The binder covers a patch of the target made of one face of a helix, the loop after it and the adjoining strand. The target is a protein of the polyketide cyclase / dehydrase and lipid transport family, and the binder is an antibody Fv. All structures and binding effects here are predicted by computation, and none is an experimental finding.

Target sequence: MHQPEDELLAEALGRINYGGKIASRFLKNDISEFDSELQLGFGPALERVRTVLVELAPGARPELEAAGTDRVTLRVLTGGGALNLNPVVVTVEVTRSGEQTTAVHVRAIAKEGLIKQRAGQKTAERVAALLNGAGPSR

Starting design: VH: QVQLQESGPGLVKPSQTLSLTCSFSGFSLSTSAVGVGWIRQPSGKGLEWLAHISWNDFKYYNPSLKSRLTISKDTSKNQVSLKITSVTAADTAVYFCAHVNAAFYSFDYWGQGTLVTVSS VL: DIQMTQSTSSLSASVGDRVTITCRASQSINNEVNWYQQKPGKAVKLLIYYANLLKSGVPSRFSGSGSGTDYTLTISSLQQEDFATYFCQQGRYPPLTFGQGTKLEIK

The predicted pose of the binder on its target:
């Protein structure tokens, strides 16, 4: 799997406390992934995905990791800060699968602490709910 | 159908506070990734973003005017207000409010604008 | 602050022409550019967002392209109602900034 996620998590943990970056090498990853197919063309699907990512991380901008005419990969860091929960890196690959269909792959990864918070799993469940329109009222 | 309408004083004397209200329908500020913003345009000139306020009460101000600007919302009334203190002739412009899509920081729907003239 | 530059302030064209309007950002903005149409006395209209996505209800003769710092709006076959002023705007970071505008006039 792609190593940038581990680097982003280490940096986020380092910003929270002294030694957090180094300590992250000894923590296990909490990884959750899922696939979904949206009944939307590529443009509208990209809009839906970006809206979900903005809701998850309102102060952060999803980064464009890879772009093509038929595929875009977006990544956002959520959580962290003085009062926030465990940092989670969310990566979403948006791929045209038909004229009115779009494949979406979601990967949420966090580090497990001494108390298992399942931040990766909870974040992936949140994304799934928001993509299906079962999330918070708009 | 999204609609926004600005209301303001029309004429304001220098050094006074300009107060503007945006009333809107067809969307709610309780909806995630939604905001309302203010943009102004002096006669014959370009567009200048002033401020916007988001569904989660984050406020964003143009730093060149930040000390003079206050934005607030009343979600239950579907209204957003902007105050600009210590106005001068340079504040003479058409003032627009607009729906903000926070996913793209785009202004998806605009009001018709209201002219504010600052004159002695 | 990210400065948006539209180097052409005015452009003359005829109905049926293909028209291209350009916009340059002072730094890379990752396709986070939006395009607007303004006519006197009318509400401003969003045409294109995220560099190349067409706003619902906007005619398909409008398209956007570009990457990095350089972006374009294209009208493939100009119509009478398309004579207006066009603005680009970056959505990458506040302060949100607009280009100076390009006025499209009848030749």
């Amino acid at each position: 799997m792609h190593q940038p996620e581990d680097e982003l998590l280490a940096e986020a943990l380092g910003r929270i406390n002294y030694g957090g970056k180094i300590a992250s090498r000894f923590l296990k990853n909490d990884i959750s992934e899922f696939d979904s197919e949206l009944q939307l063309g590529f443009g509208p699907a990209l809009e839906r995905v970006r809206t979900v990512l903005v809701e998850l991380a309102p102060g952060a901008r999803p980064e464009l990791e890879a772009a093509g005419t038929d595929r875009v990969t977006l990544r956002v860091l959520t959580g962290g800060g003085a009062l926030n929960l465990n940092p989670v890196v969310v990566t979403v690959e948006v791929t045209r699968s038909g004229e009115q269909t779009t494949a979406v792959h979601v990967r949420a990864i966090a580090k497990e602490g001494l108390i298992k918070q399942r931040a990766g799993q909870k974040t992936a469940e949140r994304v799934a709910a928001l993509l299906n329109g079962a999330g918070p009222s708009r | 159908q999204v609609q926004l309408q600005e209301s303001g004083p029309g004429l304001v004397k220098p050094s006074q506070t300009l107060s503007l209200t945006c009333s809107f329908s067809g969307f709610s500020l309780s909806t995630s990734a939604v905001g309302v913003g203010w943009i102004r345009q002096p006669s014959g000139k370009g567009l200048e973003w002033l401020a916007h306020i988001s569904w989660n009460d984050f406020k964003y101000y143009n730093p060149s005017l930040k000390s003079r600007l206050t934005i607030s919302k009343d979600t239950s009334k579907n209204q957003v207000s902007l105050k600009i203190t210590s106005v001068t002739a340079a504040d003479t412009a058409v003032y627009f409010c607009a729906h903000v899509n926070a996913a793209f920081y785009s202004f998806d729907y605009w009001g018709q604008g209201t002219l504010v003239t600052v004159s002695s | 602050d990210i400065q948006m530059t539209q180097s052409t302030s005015s452009l003359s064209a005829s109905v049926g022409d293909r028209v291209t309007i350009t916009c340059r950002a002072s730094q890379s903005i990752n396709n986070e550019v939006n395009w607007y149409q303004q006519k006197p006395g009318k509400a401003v209209k969003l045409l294109i967002y995220y560099a190349n996505l067409l706003k619902s209800g906007v005619p398909s003769r409008f398209s956007g392209s570009g990457s990095g710092t350089d972006y374009t709006l294209t009208i493939s076959s100009l119509q009478q109602e398309d004579f207006a002023t066009y603005f680009c705007q970056q959505g990458r970071y506040p302060p949100l900034t607009f280009g100076q505008g390009t006025k499209l006039e009848i030749k």

Binder residues carry H: or L: for the heavy or light chain, and target residues have no prefix. Numbering is sequential along each chain and follows no antibody scheme. Each mutant is made from, and compared with, the best design so far, called the parent.

At the start, H:A102 hydrogen-bonds to R61 through its backbone, and L:Y50 rests against L46 and R50. What is the likely effect of H:A102D together with L:Y50F?

Result: Likely a gain in binding, and this mutant becomes the parent. H:D102 keeps the backbone bond, while L:F50 lies against L46 and L64. Elsewhere, L:Y93 gains a hydrogen bond to E63 and L:Y49 loosens from E47. Losing the hydroxyl may suit the two leucines, but neither substitution can be credited separately.

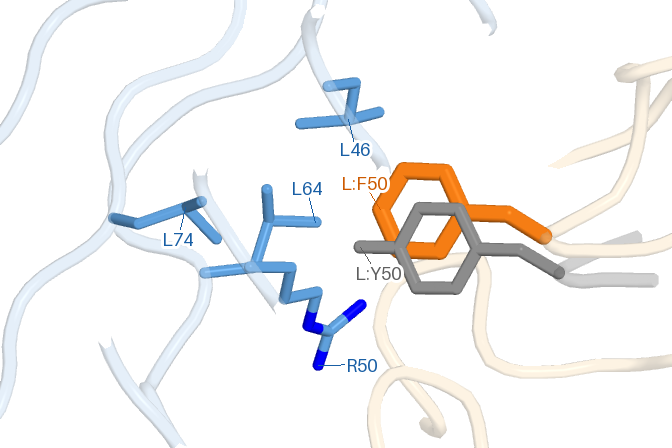
L:Y50F is shown with L46, R50, L64 and L74, the old side chain in gray, the new in orange and target residues in blue. Only one of the repeated predictions is pictured each time, with dashes for its possible hydrogen bonds; the text follows the consensus of the predictions, so the two can differ.

H:Y105, in CDR-H3, lies against R61. Does H:Y105N leave binding better or worse than in the parent?

Result: Neither; predicted binding is about equal, and the parent stays. The asparagine only grazes R61, and the hydrogen bonds from the L:G91 backbone to R61 and from L:Y93 to E63 disappear. The ring therefore seems dispensable.

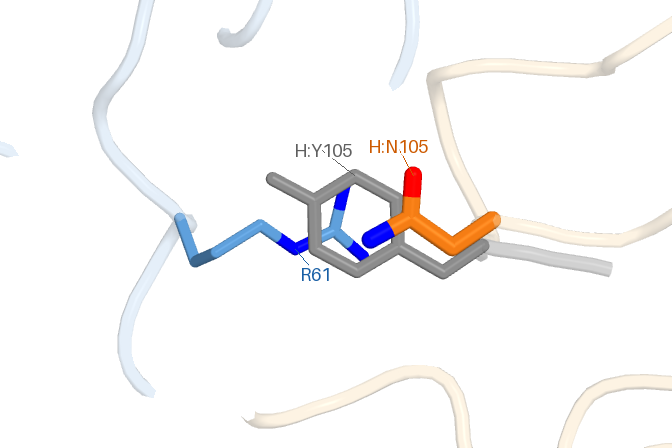
H:Y105N is shown beside R61.

H:A103 in CDR-H3 sits against R50 and bonds to it through the backbone, while L:L53 in CDR-L2 covers G43. Is H:A103D with L:L53I affinity-enhancing, affinity-reducing or affinity-neutral?

Result: Predicted to be strongly affinity-reducing, so both are dropped. The complex cannot be modelled reliably. Aspartate may fit poorly so close to the helix and its acidic E47, though the isoleucine could also contribute.

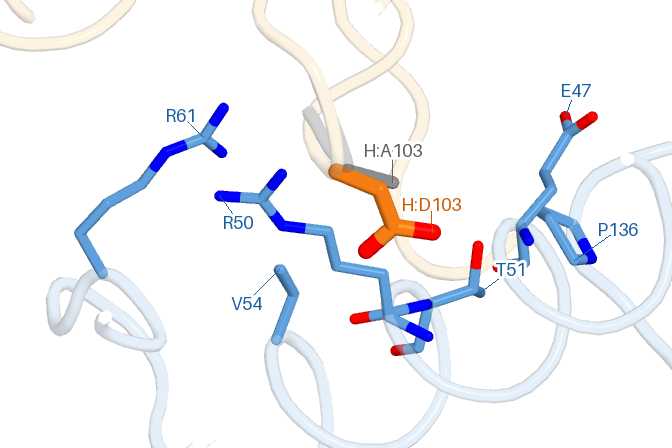
H:A103D is laid onto the parent's pose among E47, R50, T51, V54 and R61.

H:N101, also in CDR-H3, hydrogen-bonds to E47. Does H:N101R help, hurt or leave things unchanged?

Result: Neutral in the prediction, and not kept. Arginine lies against E47 and forms a salt bridge with it. The cost of desolvating and ordering a long charged side chain may cancel that attraction.

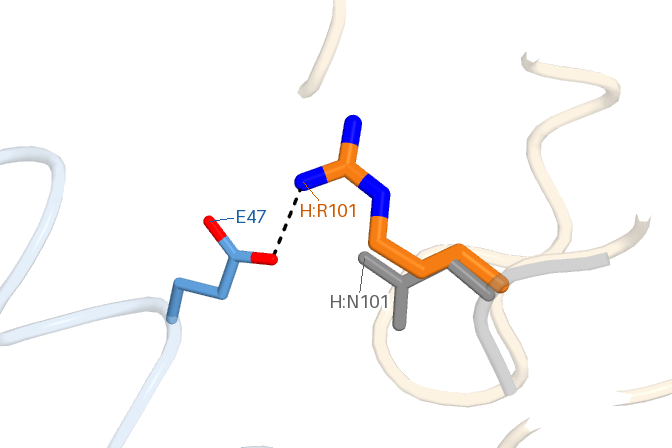
H:N101R is shown with E47.

H:T31 in CDR-H1 has no lasting contact with the target, whereas H:A103 holds R50 by packing and a backbone bond. What is the likely effect of H:T31Y with H:A103N?

Result: Likely a loss in binding, so the parent stands. H:Y31 makes no lasting contact either. H:N103 keeps its hold on R50 and makes hydrogen bonds to R61 and T51, but H:F104 comes off R50. The new bonds may not repay the disturbed packing, although this pair does not isolate the cause.

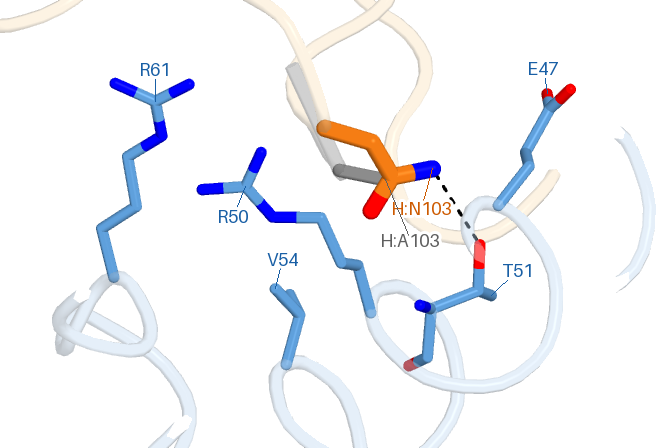
H:A103N is shown among E47, R50, T51, V54 and R61.

The ring of H:F104 in CDR-H3 lies across E47 and R50. Is binding better or worse with H:F104D?

Result: Far worse by prediction, with no dependable bound structure, and the mutant is discarded. Aspartate removes a broad nonpolar surface and probably brings a negative charge near E47.

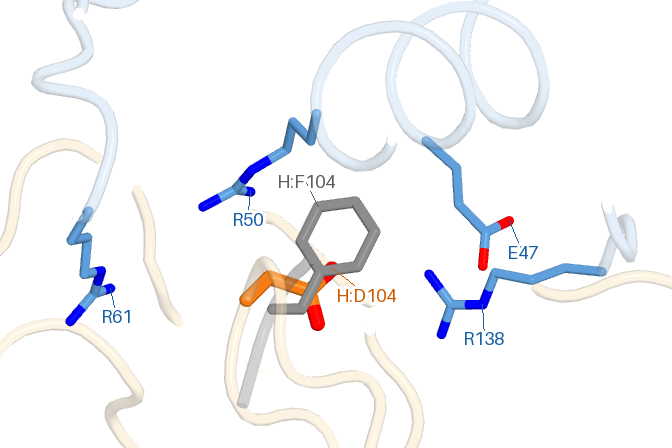
H:F104D is shown with E47, R50, R61 and R138.

The framework residue L:Y49 only brushes G43 and E47. Does L:Y49L enhance affinity, reduce it or neither?

Result: Predicted to be affinity-neutral, leaving the parent in place. Leucine makes no persistent contact, and the L:Y93 bond to E63 is lost. The tyrosine appears to contribute little.

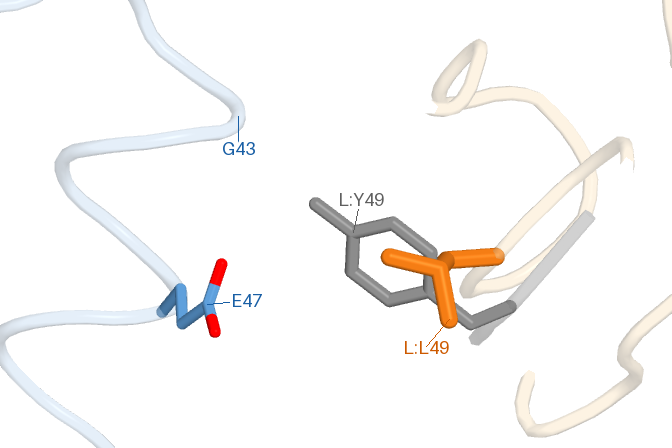
L:Y49L is shown with G43 and E47.

The parent thus still has L:Y49 at the fringe of G43 and E47. How does L:Y49N rate: helpful, harmful or neutral?

Result: It helps predicted binding, and the mutant becomes the parent. Like leucine, asparagine has no persistent contact with the target, so the contacts do not explain the gain.

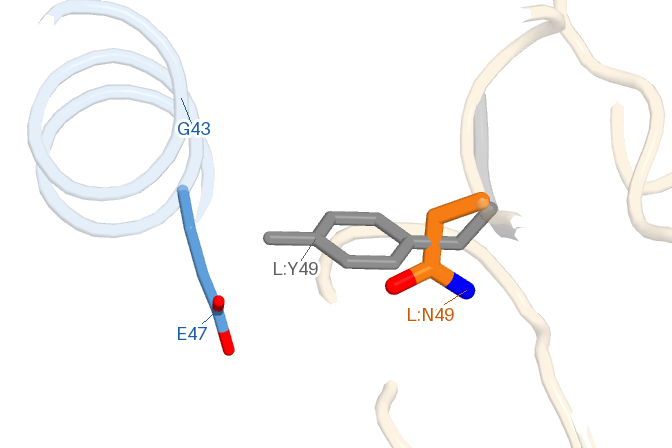
L:Y49N is shown with G43 and E47.

H:Y105 rests on R61, and L:L53 on G43. What is the likely effect of combining H:Y105N and L:L53N?

Result: Likely a loss in binding, and the pair is set aside. H:N105 hardly reaches R61, L:N53 only skims G43 and L46, and H:D108 comes close to the like-charged E47. Since H:Y105N alone is neutral in an earlier parent, suspicion falls on the loss of leucine's nonpolar contact with the helix.

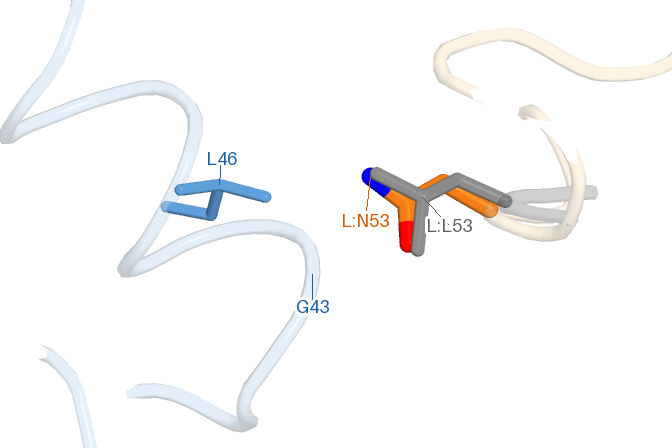
L:L53N is shown with G43 and L46.

H:F58 in CDR-H2 lies against P58 and G59, and the H:D102 backbone bonds to R61. Do H:F58E and H:D102A together leave binding better or worse?

Result: Better, as modelled, and this is the new parent. H:E58 has no stable contact, while the restored alanine keeps the backbone bond. L:N31 now meets L64, and L:F50 gains contact with R50. A small shift in seating may favor the light chain, but either substitution could be responsible.

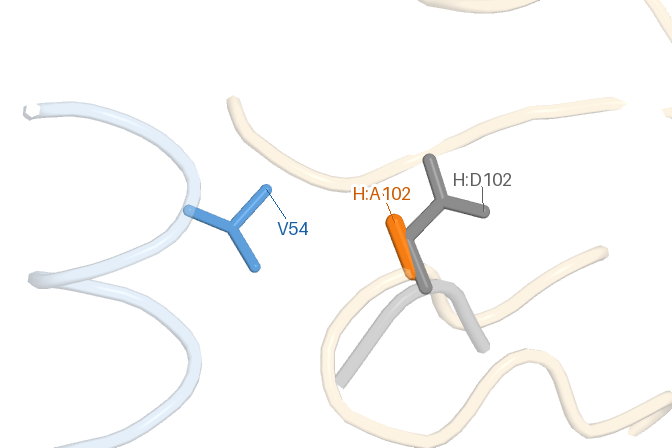
H:D102A is shown with V54.

In this parent, H:A103 sits against R50 and makes backbone bonds to both R50 and R61. Is H:A103N alone affinity-enhancing, affinity-reducing or affinity-neutral?

Result: Computed to be strongly affinity-reducing, and not kept. No trustworthy binding arrangement emerges. Here the loss belongs to this one position, and together with the earlier mutants it suggests little room for a larger, polar side chain.

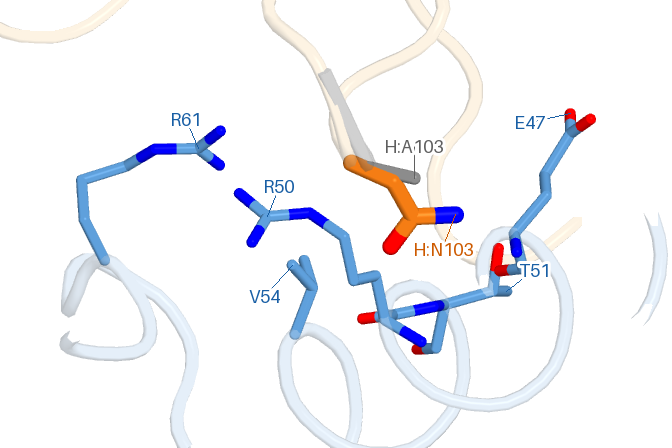
H:A103N is laid onto the parent's pose among E47, R50, T51, V54 and R61.

H:W55 in CDR-H2 covers V54, and H:Y105 lies along R61. Does H:W55Y with H:Y105D help, hurt or make no difference?

Result: It hurts predicted binding greatly, and the parent is retained. The binder's placement becomes uncertain. A smaller ring may cover V54 poorly, or aspartate may clash electrostatically with L:E32, which already pairs with R61. The two effects cannot be separated.

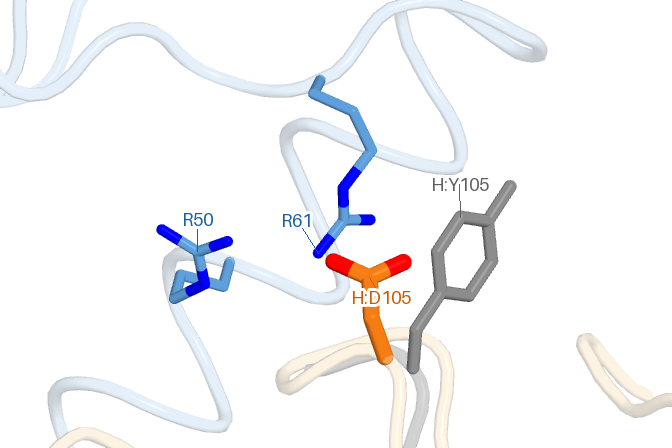
H:Y105D is laid onto the parent's pose beside R50 and R61.

H:N101 still hydrogen-bonds to E47. What is the likely effect of H:N101Y?

Result: Likely a large loss in binding, with no reliable model of the complex, so asparagine stays. Because arginine is tolerated here, size alone is an unlikely cause. A rigid ring may be unable to fit while keeping a polar contact with E47.

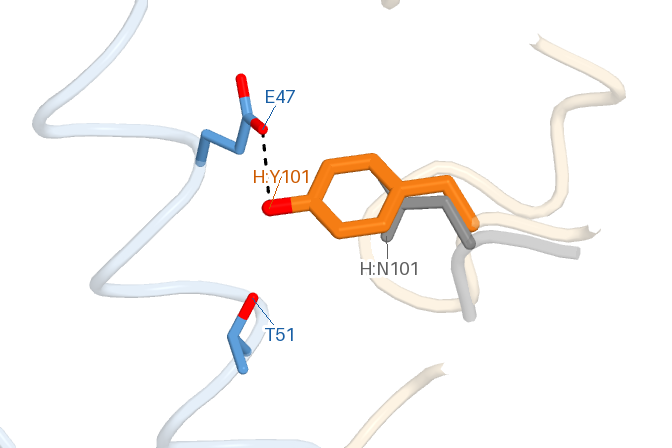
H:N101Y is shown with E47 and T51.

H:Y105 continues to rest on R61, now in a parent carrying L:N49, H:E58 and H:A102. With H:Y105N, does the mutant hold the target better or worse than this parent does?

Result: Better in the prediction, and the substitution is kept. Asparagine now settles against R61, while L:F50 loses contact with L64. The same substitution is neutral in an earlier parent, so the intervening changes may position the shorter side chain more favorably.

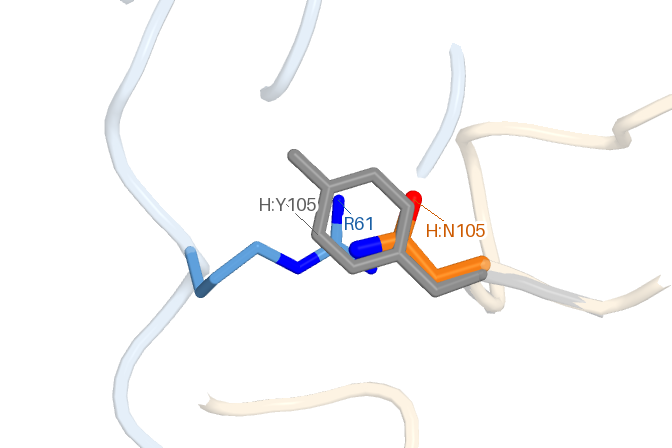
H:Y105N is shown with R61.

This last mutant is the best design overall, with a confidently modelled interface and predicted binding far better than the start. It carries H:F58E, H:Y105N, L:Y49N and L:Y50F.

Final design: VH: QVQLQESGPGLVKPSQTLSLTCSFSGFSLSTSAVGVGWIRQPSGKGLEWLAHISWNDEKYYNPSLKSRLTISKDTSKNQVSLKITSVTAADTAVYFCAHVNAAFNSFDYWGQGTLVTVSS VL: DIQMTQSTSSLSASVGDRVTITCRASQSINNEVNWYQQKPGKAVKLLINFANLLKSGVPSRFSGSGSGTDYTLTISSLQQEDFATYFCQQGRYPPLTFGQGTKLEIK

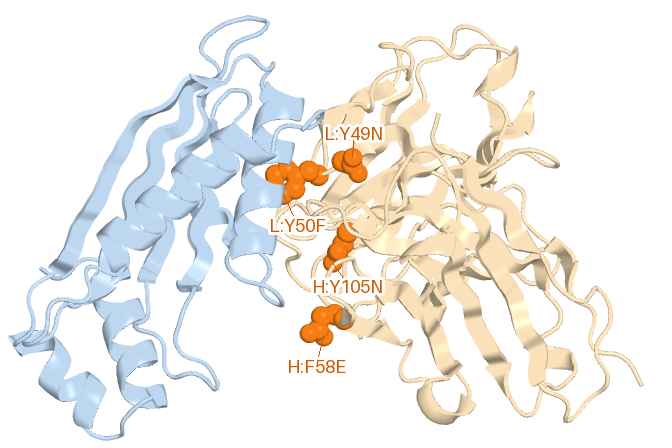
The final complex is shown with the target in pale blue, the binder in pale orange and the side chains that differ from the start as orange spheres.

The predictions favor a binder that grips E47, R50 and R61 through CDR-H3. That means a polar partner for E47 such as H:N101, backbone bonds from H:A102 and the small H:A103, and the ring of H:F104 across E47 and R50. H:N105 suits R61 in the final setting. Nonpolar L:F50, L:L53 and H:W55 cover the helix, although none is tested alone. L:E32 pairs with R50 and R61, L:R92 pairs with E63, and H:S32 bonds to E55, but these positions are never varied. L:N49 and H:E58 serve without any lasting target contact.

The predictions disfavor larger polar residues in place of H:A103, aspartate in place of H:F104, tyrosine in place of H:N101 and probably a polar replacement for L:L53. They give no automatic reward for an extra hydrogen bond or salt bridge.